A strand edge surrounded by charged side chains poses a mixed problem for a binder. The backbone offers hydrogen bonds in a fixed geometry, while the nearby arginines, lysines and glutamates are flexible, well hydrated and costly to bury without a partner. The site considered here, on a phosphoesterase from Syntrophomonadaceae, was of this kind, and the binder was a 65-residue miniprotein.

Target sequence: MRIVVCGDTHGRINMMKAELGKMEGVDLLLHTGDFYKDGLELARFSGVQARVVVGNCDIGMSEPAEDLFEIEGYRFLLTHGHLYRVKNHLISLKLRAKETGADVVVFGHTHEPGWEKIEGIWFLNPGSASLPRLHQYGTYALVEIDQDRITTRLVKIR

Starting binder: MAVQIEIEIRYPDGTVVEEEGPFTAEQLRREIRDAKRRGWRYEARPLEATPESEAWLERQLAAVR

Folding the sequences together gives this model.
Amino acid sequence: MRIVVCGDTHGRINMMKAELGKMEGVDLLLHTGDFYKDGLELARFSGVQARVVVGNCDIGMSEPAEDLFEIEGYRFLLTHGHLYRVKNHLISLKLRAKETGADVVVFGHTHEPGWEKIEGIWFLNPGSASLPRLHQYGTYALVEIDQDRITTRLVKIR
Amino acid sequence: MAVQIEIEIRYPDGTVVEEEGPFTAEQLRREIRDAKRRGWRYEARPLEATPESEAWLERQLAAVR
């Protein structure tokens, strides 16, 4: 199973469209918000099923700010992360992950790509495909689940 | 078993992507076969070069030549 993870696209989705157009075998798209509608448009463009949450810049929307789901035996918590103050620390998000029994937490907001394991829980930030904070290139992530193995790769677009 | 690899792919339109992280042998061979089938130029290297990681990578490259 192949999952594409992106977020913080802020209305600039042409790079991500180009990347999705080159991919084969994508089963799911995750979008961390900012903007929610960018995730919907990427899903429409690619024909790939998507899960999308609202970010801090998605003002006035009633759609969910987090999504808890299970795929291939892994429990995912998808959130933008702004409600957990992830720009300051991961303490609140880590507590939410434990509360929900998440195996994998996918979040954004910081525009800092990363993949790390904290107290047995994986934390993934795809960064931003369009507005990288400290770099001259966009990023997204690829998650692959094969039998009882999960692997994650970070992709830099130059 | 997965090995930490960086693979660089250069598209005909001038875009370059760098994919890094753990690859199983099957995942890496699939990525390289896809790049070769599509005529995309690629270069792969271990994130941390050791005799073991270099030998492992060479085995995967040989398997898809």
């Amino acid at each position: 199973m192949r999952i594409v993870v992106c977020g913080d696209t802020h209305g600039r989705i042409n790079m991500m469209k180009a990347e999705l157009g080159k991919m084969e075998g994508v089963d799911l798209l995750l979008h961390t918000g900012d903007f929610y509608k960018d995730g919907l448009e990427l899903a429409r463009f690619s024909g790939v099923q998507a899960r999308v949450v609202v970010g801090n810049c998605d003002i006035g929307m009633s759609e969910p700010a987090e999504d808890l789901f299970e795929i291939e035996g892994y429990r995912f918590l998808l959130t933008h992360g702004h409600l957990y103050r992830v720009k300051n620390h991961l303490i609140s998000l880590k507590l939410r992950a434990k509360e929900t029994g998440a195996d994998v937490v996918v979040f954004g907001h910081t525009h800092e790509p990363g993949w790390e394991k904290i107290e047995g829980i994986w934390f993934l930030n795809p960064g931003s495909a369009s507005l990288p904070r400290l770099h001259q290139y966009g990023t997204y992530a690829l998650v692959e689940i094969d039998q009882d193995r999960i692997t994650t790769r970070l992709v830099k677009i130059r | 078993m997965a090995v930490q690899i960086e693979i660089e792919i250069r598209y005909p339109d001038g875009t370059v992507v760098e994919e890094e992280g753990p690859f199983t042998a099957e995942q890496l061979r699939r990525e390289i076969r896809d790049a070769k089938r599509r005529g995309w130029r690629y270069e792969a290297r271990p994130l941390e070069a050791t005799p073991e990681s270099e030998a492992w990578l060479e085995r995967q490259l040989a398997a898809v030549r």

All structures and outcomes described here were computed, so each verdict reflects a prediction about the interface and not a measured affinity.

In the starting model, the binder's second strand ran along the target's C-terminal strand, forming backbone hydrogen bonds with target Leu154, Lys156 and Arg158. The binder's first helix faced a charged cluster that included target Arg2, Glu144, Asp146 and Arg153, and several other binder side chains gathered around target Lys22. Each variant was made from the current lead, initially this starting design, and compared with it.

T24D was strongly disfavored by the calculation. Thr24, in a binder loop, had rested against target Arg149. Aspartate might have paired with that arginine, yet the variant could not be placed on the target with confidence. The loop may have depended on threonine's shape or neutrality more than it could profit from a charge.

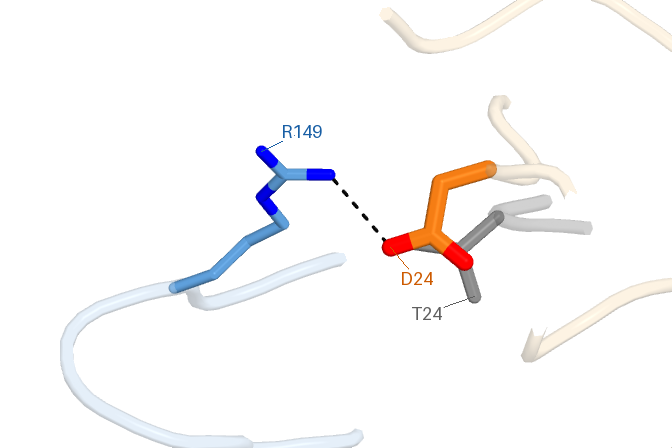
T24D is shown beside target Arg149, with the old side chain gray, the new one orange and the target blue, as in all the close-ups. Throughout, dashed lines are the polar contacts of just the one model drawn; the text counts only contacts that most of the models share.

With D13Y, computed binding fell sharply. Asp13, in another binder loop, had formed a salt bridge with target Lys22, and the tyrosine variant gave no reliable complex. Loss of the ion pair was one plausible cause, and the difficulty of fitting a large ring into the loop was another.

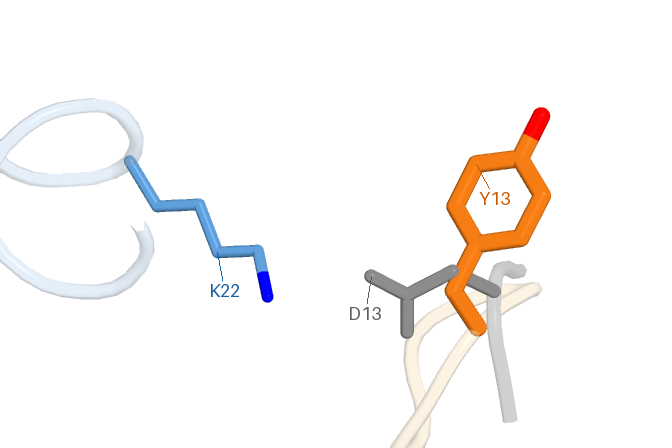
D13Y is shown near target Lys22, with the variant laid onto the earlier design's pose.

E19M was predicted to bind more tightly and became the current lead. On the binder's second strand, Glu19 had lain against target Arg153 and Val155 and formed a salt bridge with the arginine. Methionine gave up the charge, kept both neighbors and also reached target Leu142, while binder Gln27 gained a hydrogen bond to target Glu144. A flexible, nonpolar side chain apparently suited this leucine and valine patch better than a carboxylate did.

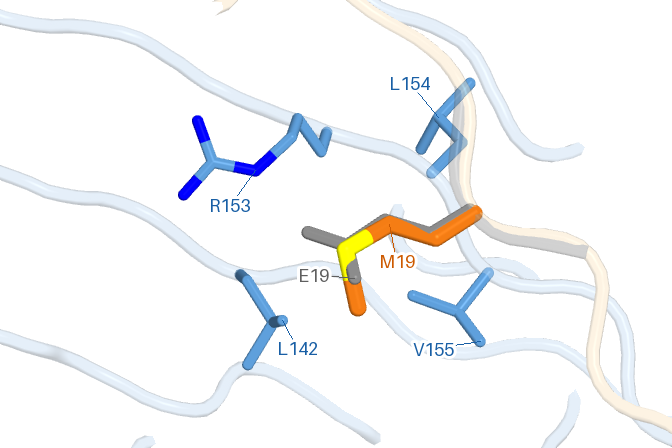
E19M is shown with target Leu142, Arg153, Leu154 and Val155.

F23Q was predicted to bind far more weakly. Phe23, at the end of the binder's second strand, had leaned on target Arg153, and with glutamine no dependable binding mode emerged. An aromatic ring offers a broad, rigid face to an arginine side chain, which a smaller polar amide probably could not replace.

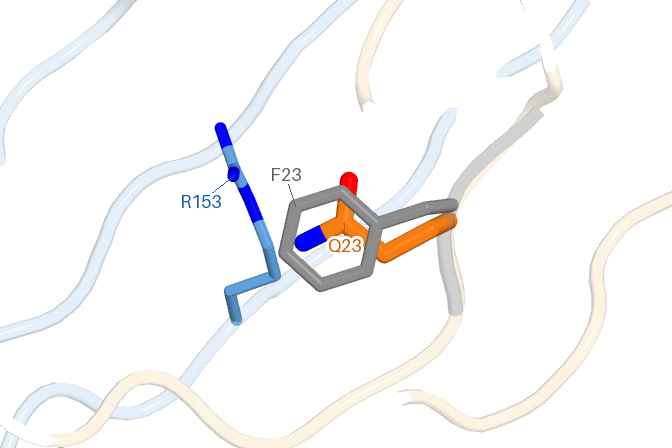
F23Q is shown next to target Arg153.

The calculation also went heavily against V17F. Val17, on the binder's second strand, had touched target Val155 and Ile157, whereas the phenylalanine variant had no well-defined place on the target. Both residues are hydrophobic, so shape was the likelier problem: the ring may have crowded the paired strands where a compact, β-branched residue had fitted.

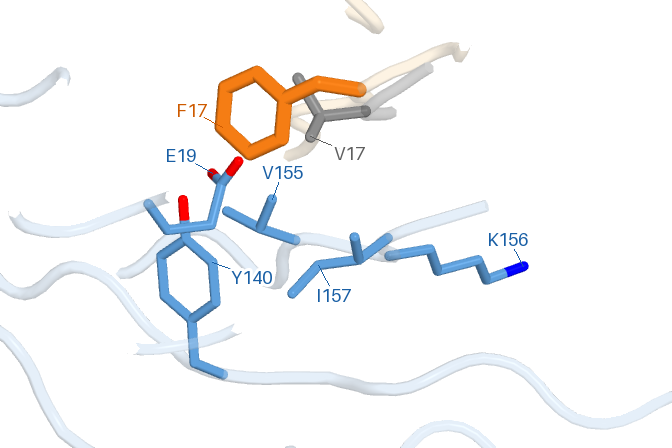
V17F is overlaid on the earlier design's pose, with target Glu19, Tyr140, Val155, Lys156 and Ile157.

R30H lowered computed binding. From the binder's first helix, Arg30 had formed a salt bridge with target Glu144, despite lying near the like charge of target Arg2. The shorter, mostly neutral histidine made no lasting contact, and binder Gln27 lost its hydrogen bond to target Thr151. Arginine's reach and charge seemed to be worth the nearby repulsion.

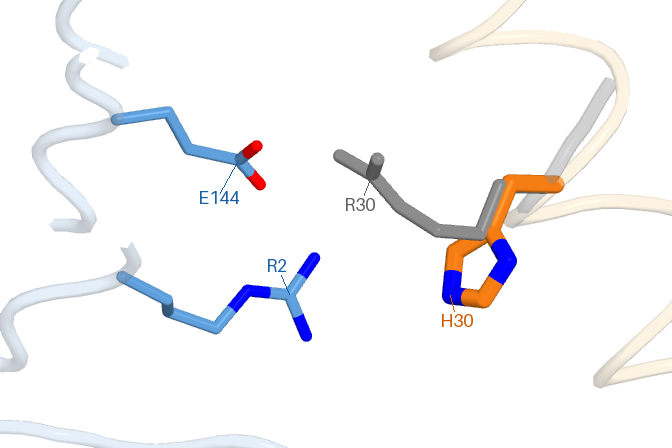
R30H is shown with target Arg2 and Glu144.

Q27L left predicted binding essentially unchanged. Gln27, on the same binder helix, had hydrogen-bonded to target Glu144, Thr151 and Arg153, and leucine simply lay against Glu144 and Arg153. Interface hydrogen bonds replace bonds to water, so their net value here may have been small. The current lead kept glutamine.

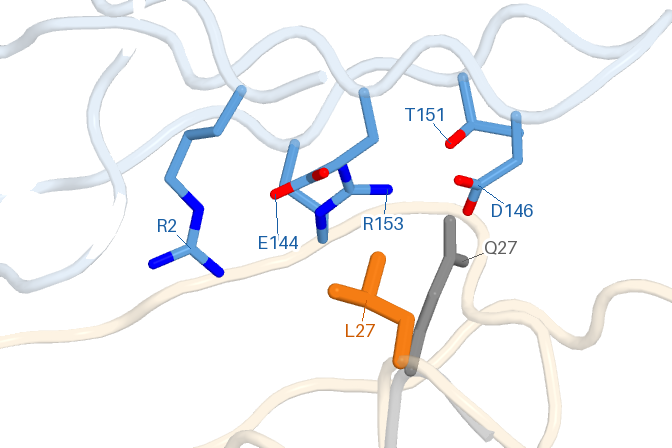
Q27L is shown among target Arg2, Glu144, Asp146, Thr151 and Arg153.

R38Y was disfavored by the calculation. Arg38, farther along the binder helix, had lain alongside target Lys22 and hydrogen-bonded to its backbone. Tyrosine bonded to target Glu24 instead, and binder Gln27 lost its hydrogen bond to target Glu144. A bond to a mobile side chain was perhaps a poor exchange for a hold on the main chain.

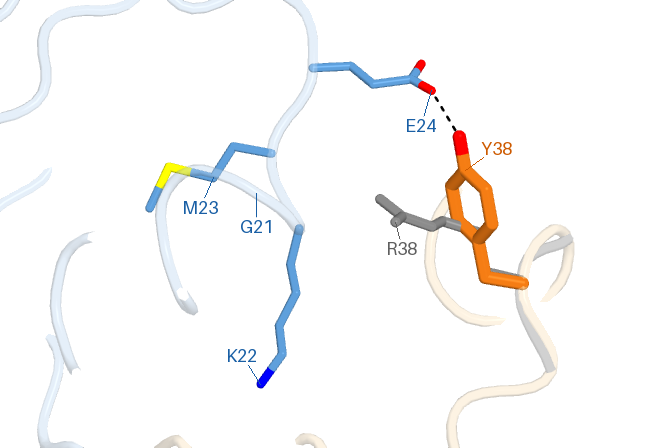
R38Y is shown with target Gly21, Lys22, Met23 and Glu24.

For F23Y, the prediction was weaker binding. The binder's ring still met target Arg153, but binder Met19 lost contact with target Leu142 and Arg153. The added hydroxyl may have shifted the local packing or been costly to remove from water, although the mutation was chemically conservative.

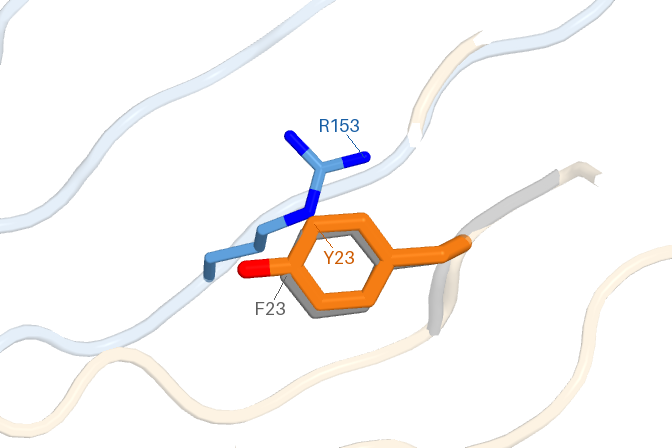
F23Y is shown beside target Arg153.

Q27A made little difference to computed binding. Alanine only grazed target Arg153 and could form none of the side-chain hydrogen bonds that binder Gln27 had made with target Glu144, Thr151 and Arg153. Together with the leucine variant, this suggested that neither those bonds nor bulk was required here. The mutation was not carried forward.

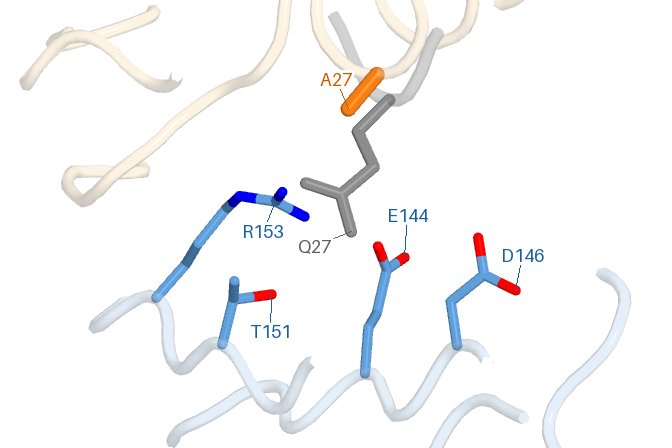
Q27A is shown with target Glu144, Asp146, Thr151 and Arg153.

Computed binding dropped steeply with W40R. Trp40, in a binder loop, had rested against target Lys22, and the arginine variant yielded no trustworthy arrangement of the two proteins. An indole ring can accommodate both the hydrocarbon stem and the charged tip of a lysine. Arginine presumably removed that surface while introducing repulsion.

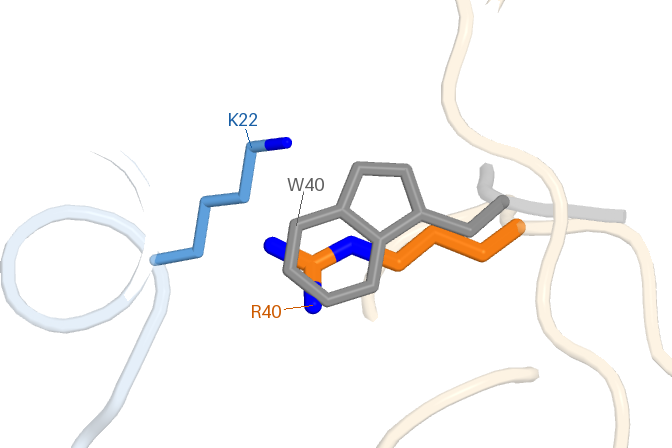
W40R is shown next to target Lys22.

V16I was neither favored nor disfavored by the calculation, and valine was retained. At this position on the binder's second strand, both residues made the same backbone hydrogen bond with target Arg158. A contact made through the main chain would be expected to tolerate another β-branched residue.

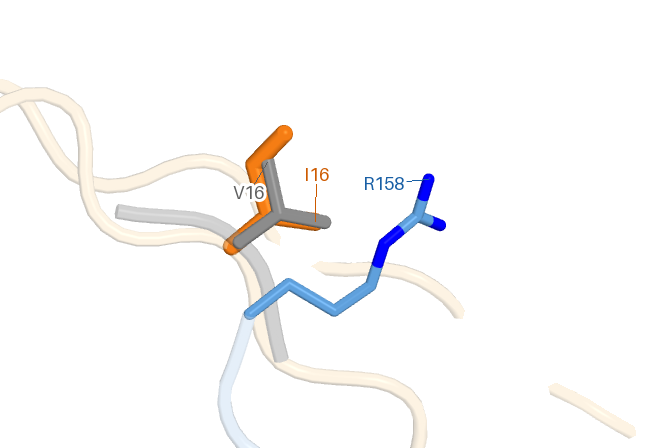
V16I is shown beside target Arg158.

Q27E was predicted to bind much more weakly. Binder Gln27 had bonded to target Glu144, Thr151 and Arg153, but the glutamate variant could not be positioned reliably. Since leucine and alanine had been tolerated, lost hydrogen bonds were an unlikely explanation. More probably, a carboxylate was unwelcome near target Glu144 and Asp146, even with Arg153 close by.

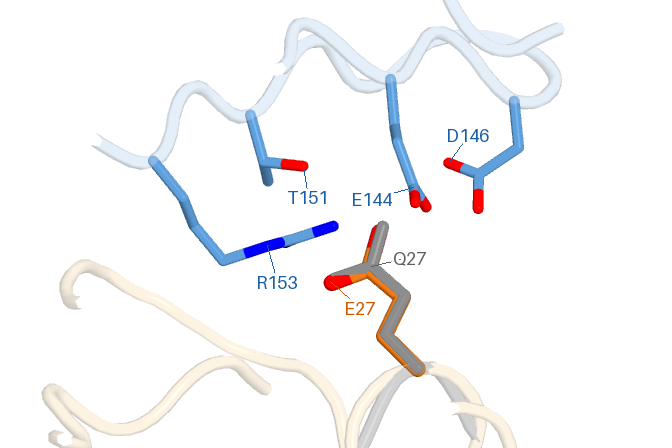
Q27E is superimposed on the earlier design's pose, with target Glu144, Asp146, Thr151 and Arg153.

Computed binding went up with E20W, which joined E19M in the current lead. Glu20, on the binder's second strand, had contributed only backbone hydrogen bonding to target Leu154. Tryptophan preserved this and spread its ring over target Leu154, Val155 and Lys156, while binder Glu18 gained packing and a salt bridge with Lys156. The benefit likely came from covering nonpolar surface along the strand, possibly helped by the new ion pair.

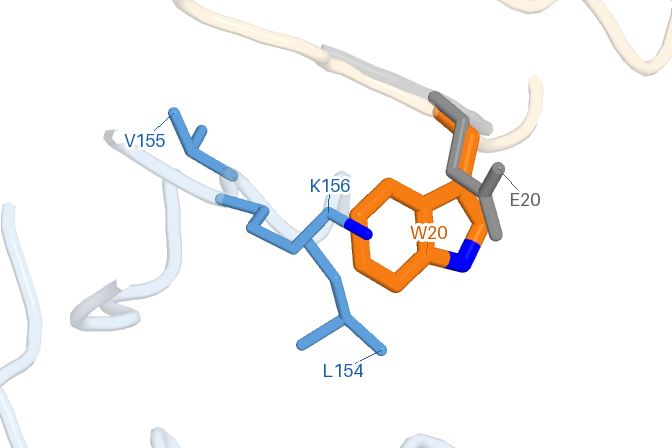
E20W is shown with target Leu154, Val155 and Lys156.

Y11R was favored by the calculation and was added to the current lead. Tyr11, on the binder's first strand, had touched target Glu19 and Lys22 and hydrogen-bonded to the glutamate. Arginine formed a salt bridge with that glutamate and stayed against the lysine, the attraction apparently outweighing the like charge. Elsewhere, binder Glu31 no longer lay close to target Glu144, which may have eased a repulsion.

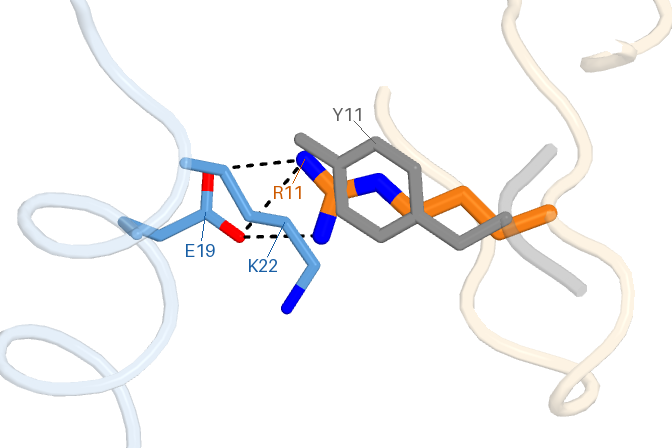
Y11R is shown with target Glu19 and Lys22.

With E31R, computed binding went down. Glu31, on the binder's first helix, had formed a salt bridge with target Arg2. The mutation set a positive charge beside that arginine, and binder Gln27 lost its packing against target Glu144. Because a charge reversal removes an attraction and adds a repulsion at once, this variant alone could not separate the two.

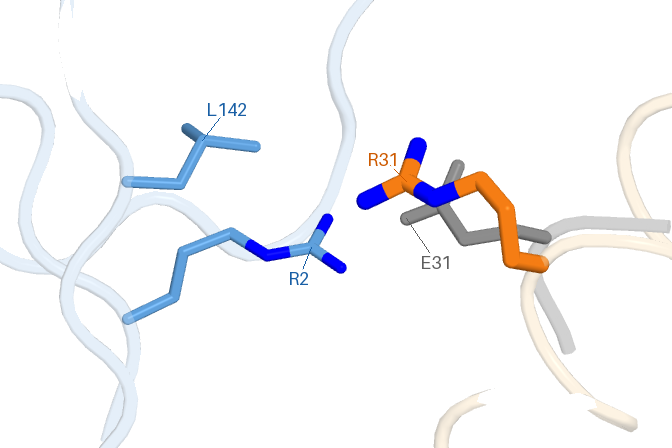
E31R is shown near target Arg2 and Leu142.

E31Q was predicted to bind about as well as the current lead and was not adopted. The binder lost its salt bridge with target Arg2, and glutamine found no steady partner. The ion pair therefore seemed dispensable, which pointed to the added positive charge or bulk as the trouble with arginine.

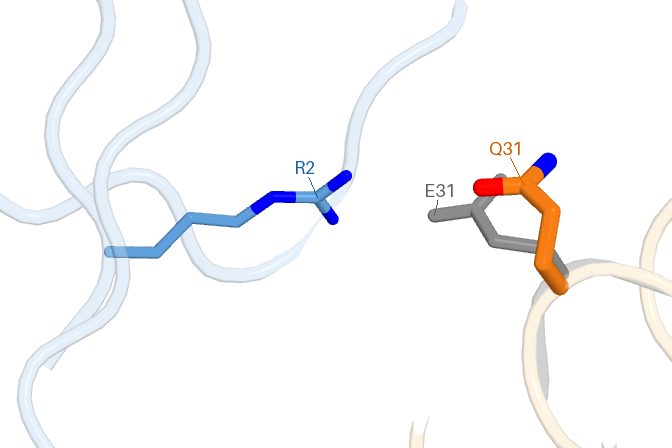
E31Q is shown beside target Arg2.

The calculation strongly disfavored Q27K. In place of the hydrogen bonds of binder Gln27, lysine formed salt bridges with target Glu144 and Asp146, but it also approached target Arg153. These largely attractive contacts did not by themselves explain so large a loss. Considered with the glutamate variant, the result suggested that this cluster of mixed charges penalized an added charge of either sign, through repulsion or the cost of shedding water.

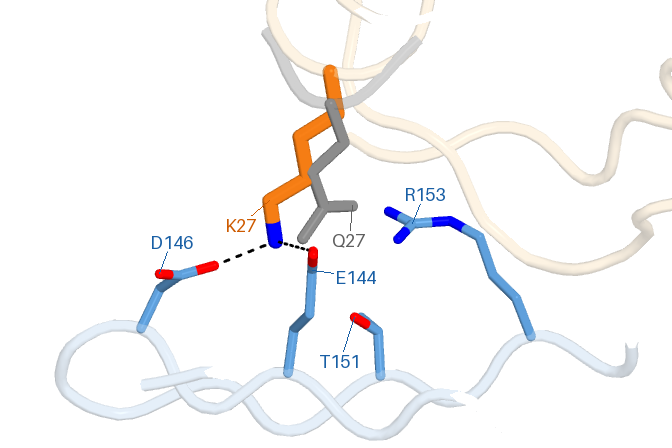
Q27K is shown among target Glu144, Asp146, Thr151 and Arg153.

Predicted binding held level with F23W, and phenylalanine stayed. Like the original ring, tryptophan lay against target Arg153. Binder Met19 lost its contact with that arginine, binder Gln27 its packing against target Glu144, and binder Glu31 its salt bridge with target Arg2. Either these contacts mattered little or the broader ring compensated. Size alone thus seemed unlikely to explain the earlier result with tyrosine.

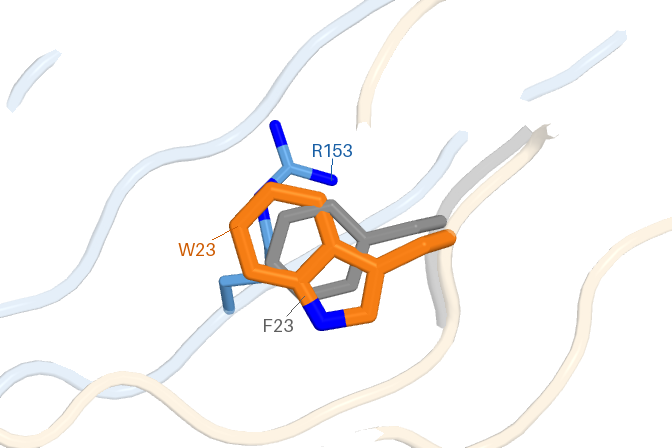
F23W is shown next to target Arg153.

The best design overall was Y11R/E19M/E20W, which was predicted to bind far more tightly than the starting binder and had a confidently modelled interface.

Final binder: MAVQIEIEIRRPDGTVVEMWGPFTAEQLRREIRDAKRRGWRYEARPLEATPESEAWLERQLAAVR

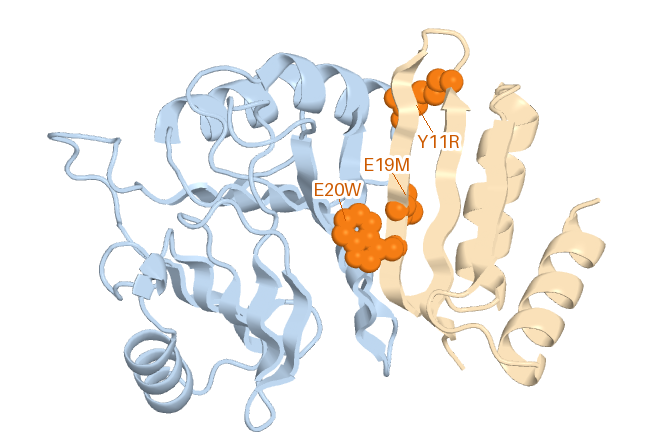
The final complex is shown with the target pale blue, the binder pale orange and the side chains of Y11R/E19M/E20W as orange spheres.

The predictions favored a binder that paired its backbone with the target's C-terminal strand through positions 16, 18 and 20 and covered the adjoining nonpolar surface. On that binder strand, they preferred methionine to glutamate at 19, tryptophan to glutamate at 20, and compact valine to phenylalanine at 17. Binder position 23 called for phenylalanine or tryptophan against target Arg153, with tyrosine disfavored and glutamine much more so.

Around target Lys22, the calculation favored keeping binder Asp13, Arg38 and Trp40, and placing arginine at 11 to pair with target Glu19. It also preferred to keep binder Arg30 opposite target Glu144, and threonine over aspartate at binder position 24. By contrast, binder positions 27 and 31 could give up their polar contacts at little predicted cost. What the predictions counted against there was a charge of either sign at 27, and an arginine at 31 facing target Arg2.